# Reading side-chain substitutions in a minibinder for a RovC-like protein

The target is a T6SS transcription factor RovC-like DNA binding domain-containing protein from Alphaproteobacteria, or possibly one domain of it.

Target sequence: MLVVEAQPIAPGHIDAFDIRCFASMATVLCCGGSEHVLFSDGLRHLQLMVTVGSVLDGPVRLRYLLSGLRHMEAKVLALQRLFGLCRLGRLPRGLFPPQRRARRWAMMLRAWDGEMAGASRRQVAAAIFGETAAHELWESGYRSRMQRLVREAEEMVNGGYLGLLGRATEGKGGF

Starting minibinder, 65 residues: MISLREATLDYIDENKGRLSSAKFFRTVANVLIAFHARGEDSVDYLLSEDDLELFRRVASETVAQ

The site combines a hydrophobic helical surface, including target W105, L109, V157, Y161, L164 and L165, with a strand carrying target H45 and Q47. The binder's first two helices cover that surface, and the following loop meets the strand.

All structures here are computed, and every statement about binding rests on a prediction rather than a measurement. Each round modifies the working design, the best so far.

## A to L at position 22, D to P at position 44

What do a larger helix 2 side chain and a loop proline do?

Prediction: They are expected to reduce affinity sharply. Beforehand, binder A22 rests on target V157 and binder D44 only grazes target H71. The variant has no reliable pose, so crowding and backbone strain remain guesses.

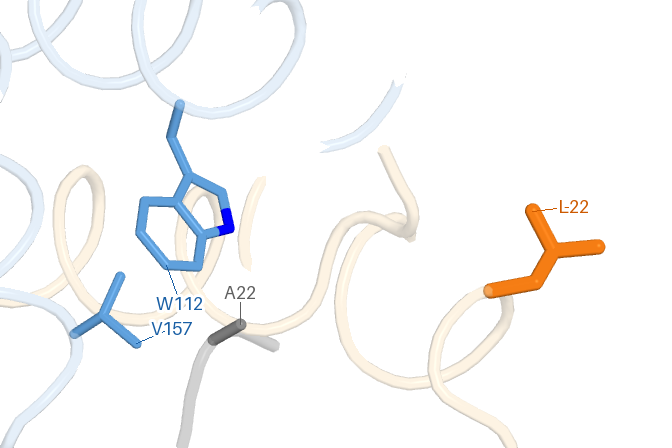
A to L at position 22, overlaid on the earlier pose, with the old side chain gray, the new one orange, and target W112 and V157 blue. Here and below, any dashes link polar atoms that lie close in one sampled model; the discussion ignores those that don't recur across predictions.

## F to Y at position 24, V to M at position 28

How does helix 2 respond to an added hydroxyl and a longer side chain?

Prediction: A large reduction in affinity is expected. Position 24 stays on target Y161, while position 28 keeps target L165 but trades L164 for Y161. Binder I12 loses that same tyrosine, suggesting disturbed packing around it.

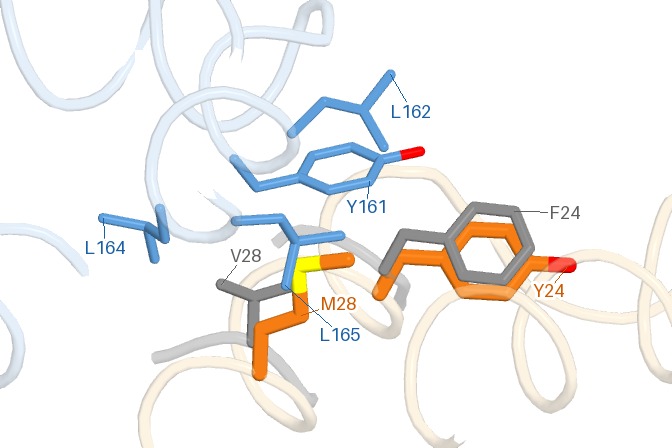
F to Y at position 24 and V to M at position 28, beside target Y161, L164 and L165.

## R to S at position 5, I to E at position 33

What if helix 1 loses a charge and helix 2 gains one?

Prediction: Expected affinity falls steeply, and no dependable pose emerges. Binder R5 normally hydrogen-bonds to the backbone of target L165, and binder I33 lies against target A102 and W105. Serine may be too short, and glutamate costly to bury.

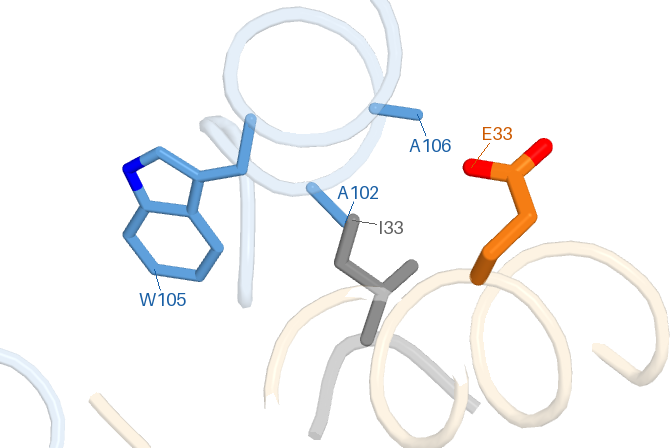
I to E at position 33, near target A102, W105 and A106.

## V to F at position 43, L to Y at position 46

Do aromatic rings suit the binder's loop?

Prediction: The pair is expected to reduce affinity. Both positions keep their target partners: L165 for 43, M1 and Q47 for 46. Binder D13 gains a salt bridge to target R167, but helix 2 loses contacts with target M108, V157 and L164, which may matter more.

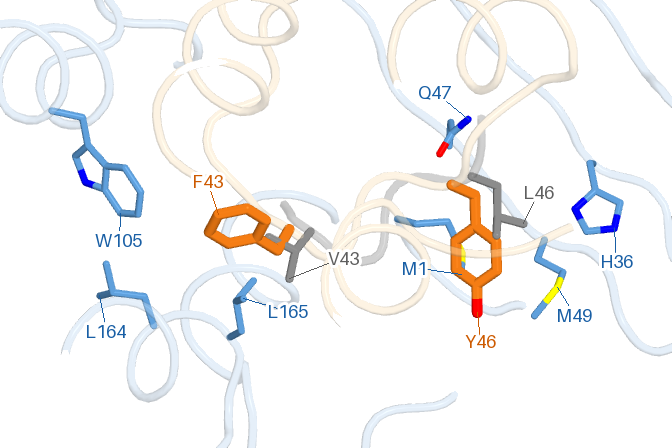
V to F at position 43 and L to Y at position 46, with target M1, Q47 and L165.

## F to L at position 25, L to I at position 46

What follows when both substitutions stay hydrophobic?

Prediction: Affinity is expected to drop greatly. In helix 2, position 25 exchanges target M108 for V157, which binder A22 loses. Position 46 moves from target M1 to target H36, keeping its backbone hydrogen bond. These modest shifts do not explain so large an effect.

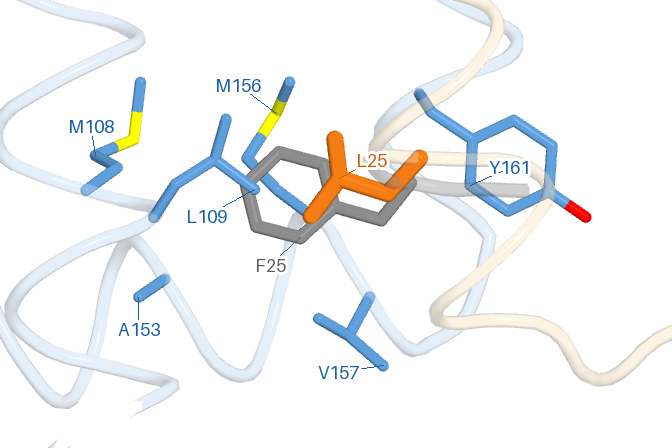
F to L at position 25, among target M108, L109, M156, V157 and Y161.

## F to W at position 25, S to D at position 42

How do a broader ring and an acidic loop residue fare?

Prediction: They are expected to enhance affinity, and both enter the working design. Tryptophan keeps target M108, L109, M156 and Y161 and adds W105 and V157. Position 42, previously without a steady partner, brushes target M1 and A74. Wider hydrophobic coverage may help, though neither substitution is tested alone.

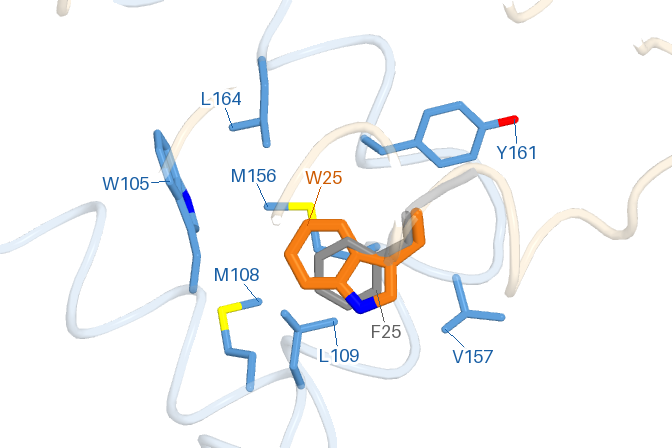
F to W at position 25, among target W105, M108, L109, M156, V157 and Y161.

## D to S at position 10, T to I at position 27

Do helix positions with no steady target contact matter?

Prediction: These substitutions are expected to reduce affinity. Neither new residue engages the target, so the effect is presumably indirect. Among other shifts, binder I12 leaves target Y161 and binder S21 loses a hydrogen bond to the backbone of target V157.

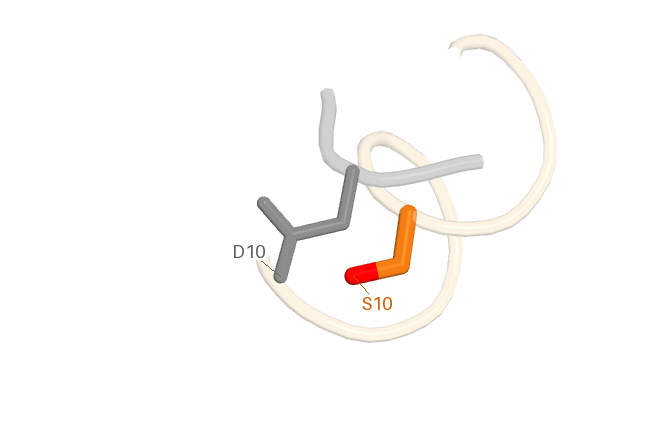
D to S at position 10, with no target residue near enough to draw.

## R to L at position 5, D to Y at position 41

What happens when two charged interface residues become neutral?

Prediction: A severe loss of affinity is expected, and the binder cannot be placed confidently. In the working design, binder D41 forms a salt bridge with target R81 and a hydrogen bond with Q99. Tyrosine lacks that charge, and leucine's side chain cannot replace arginine's hydrogen bond to target L165. Either loss could contribute.

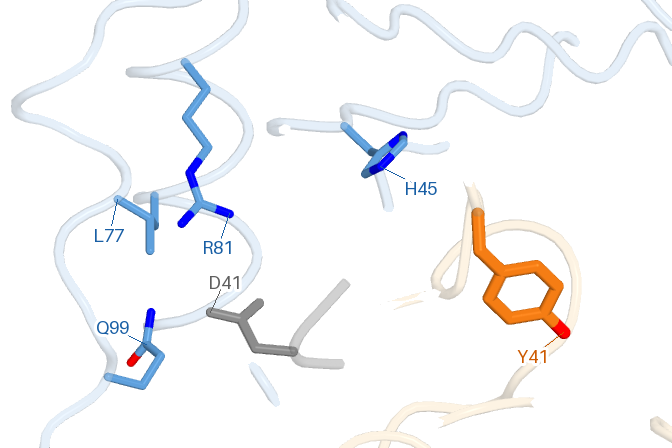
D to Y at position 41, overlaid on the earlier pose near target H45, R81 and Q99.

## I to L at position 33, R to N at position 38

How does helix 2 take an isomer swap and a shorter polar residue?

Prediction: The pair is expected to reduce affinity greatly, leaving the pose uncertain. Before the change, binder I33 sits against target A102, W105 and A106, while binder R38 skims target L43, R44 and H45. Isoleucine's branching or arginine's reach may be important.

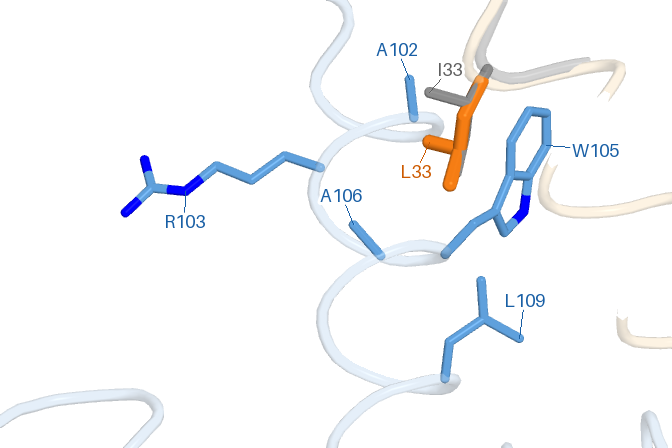
I to L at position 33, overlaid on the earlier pose beside target A102, W105 and A106.

## L to K at position 32, E to Q at position 40

What comes of adding a charge to helix 2 and removing one from the loop?

Prediction: Enhanced affinity is expected, and both substitutions are carried forward. Like leucine, lysine lies against target W105, but it replaces packing on target L164 with a hydrogen bond to that residue's backbone. Its greasy stem and polar tip plausibly suit both jobs. Binder Q40 keeps the contact with target H45 and adds a hydrogen bond, so either substitution may be responsible.

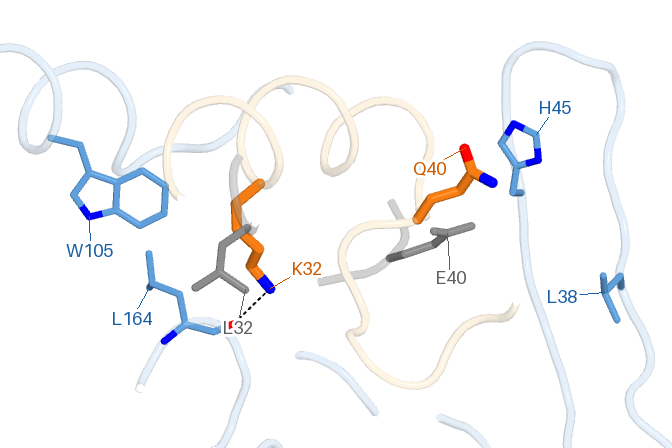
L to K at position 32 and E to Q at position 40, with target H45, W105 and L164.

## A to M at position 37, V to Y at position 43

What does extra bulk do late in helix 2 and in the loop?

Prediction: It is expected to reduce affinity substantially. Methionine finds no steady partner where alanine grazed target L43 and F96 to P98. Tyrosine keeps target L165 and adds L164, which binder V28 loses, hinting at competition for space.

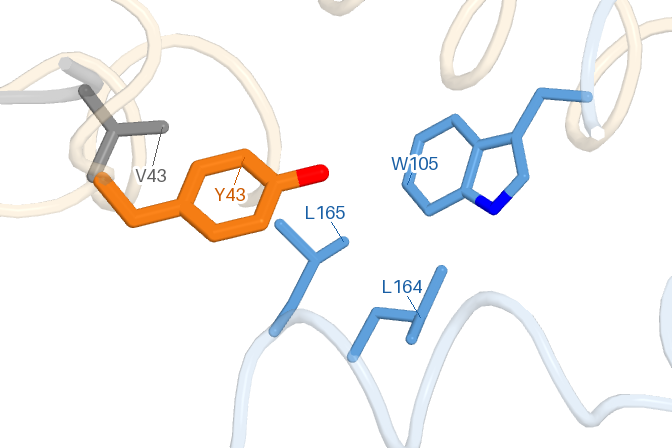
V to Y at position 43, beside target W105, L164 and L165.

## H to I at position 36, V to Y at position 43

Does that tyrosine behave differently with another companion?

Prediction: Expected affinity is again below the working design's. The pose shifts, with position 36 leaving target P98 and Q99 for A102, while tyrosine again spans target L164 and L165. Every aromatic tried at 43 accompanies a decline, although none is tested alone.

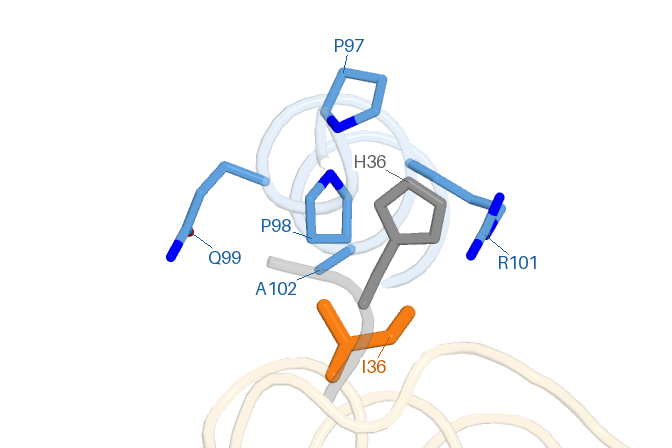
H to I at position 36, near target P98, Q99 and A102.

## A to R at position 37, R to A at position 38

What if arginine moves one step back along helix 2?

Prediction: The move is expected to reduce affinity sharply. In the working design, binder R38 holds target H45 through packing and hydrogen bonds. Alanine retains only a backbone bond, and binder R37 merely brushes target Q99, apparently a poor replacement.

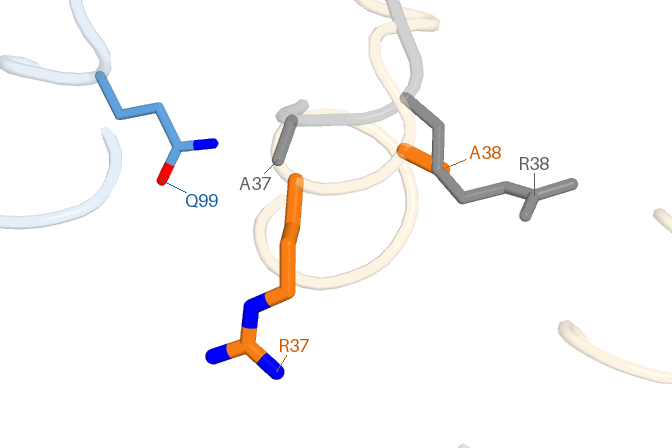
A to R at position 37 and R to A at position 38, with the old binder overlaid on the new pose near target Q99.

## S to V at position 21, G to Q at position 39

What happens when two small residues grow?

Prediction: Modelled affinity falls a long way, with no trustworthy pose. Binder S21, in helix 2, normally touches target V157, while binder G39 lightly meets target H45, R81 and F96. Glycine may permit a turn into the loop that glutamine resists.

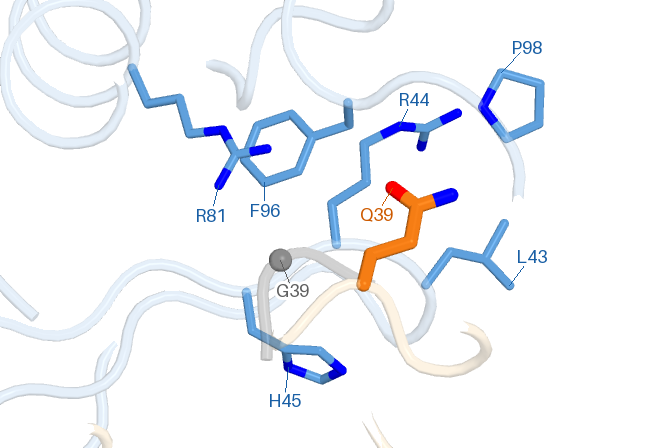
G to Q at position 39, near target H45, R81 and F96.

## S to I at position 21, Y to M at position 45

How do nonpolar replacements for two hydroxyl-bearing residues fare?

Prediction: They are expected to reduce affinity greatly, and the pose is unresolved. In the working design's loop, Y45 lies against target M1, L46 and Q47 and hydrogen-bonds to the Q47 backbone. Methionine lacks its ring and hydroxyl, and isoleucine may crowd target V157.

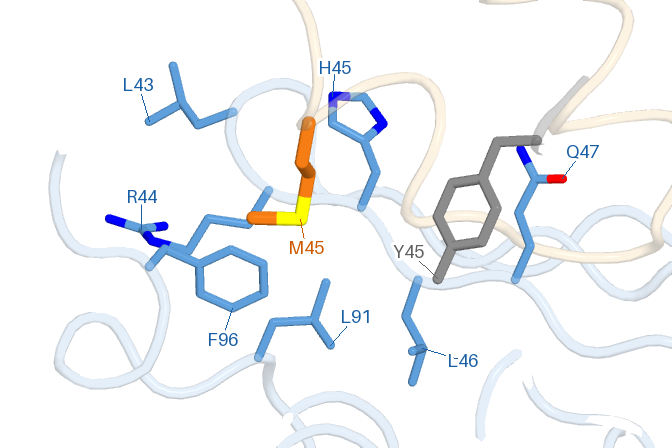
Y to M at position 45, overlaid on the earlier pose beside target H45, L46 and Q47.

## T to A at position 8, W to A at position 25

What follows from trimming an interface residue in each helix to alanine?

Prediction: The pair is expected to enhance affinity, and both substitutions are kept. Position 8 still touches target L165. Position 25 retains target V157 and Y161 but gives up M108, L109, A153 and M156. Meanwhile binder I12 regains target Y161, binder V28 gains target L165, and binder H36 hydrogen-bonds to target Q99. Smaller side chains may let the helices settle differently, but their separate effects are unknown.

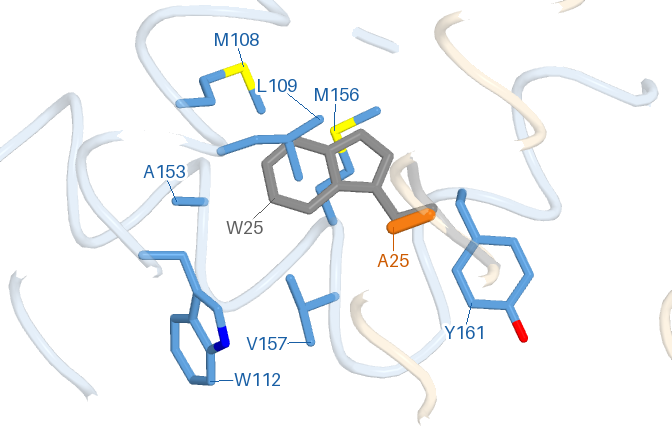
W to A at position 25, among target M108, L109, M156, V157 and Y161.

## The resulting design and what the target wants

This working design is the best overall, with predicted affinity far above the start and a confidently modelled interface. It carries A8, A25, K32, Q40 and D42.

Final sequence: MISLREAALDYIDENKGRLSSAKFARTVANVKIAFHARGQDDVDYLLSEDDLELFRRVASETVAQ

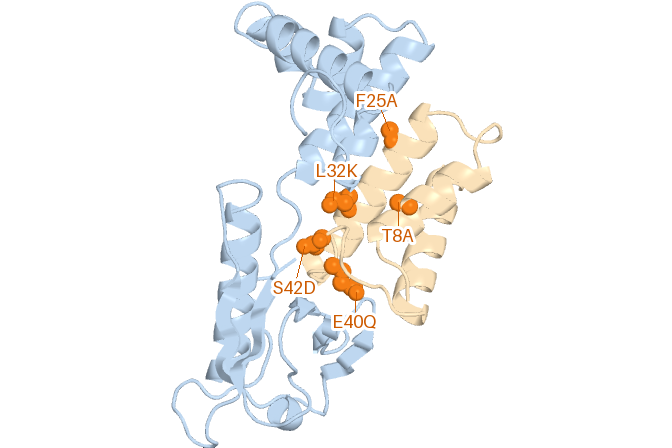
The final complex, with the target pale blue, the binder pale orange and side chains that differ from the start as orange spheres.

The predictions favor a fitted hydrophobic face: binder A8, L9, I12, F24, V28 and V43 around target Y161, L164 and L165, small residues at 21 and 22 beside target V157, and binder A29 and I33 on target W105. Position 25 follows no simple size rule, since tryptophan and alanine both appear in favored pairs and leucine in a disfavored one.

Around that face, they favor polar side chains that reach the target's backbone, as binder R5 and K32 do. Binder R26 pairs with target D113, binder H36 with target Q99, binder R38 and Q40 with target H45, and binder Y45 and L46 with target Q47.

They disfavor aromatics at 43, added bulk at 21, 22, 37 or 39, and replacement of binder R5, I33, R38, D41 or Y45. Because every round pairs two substitutions, each of these single-position lessons remains an inference.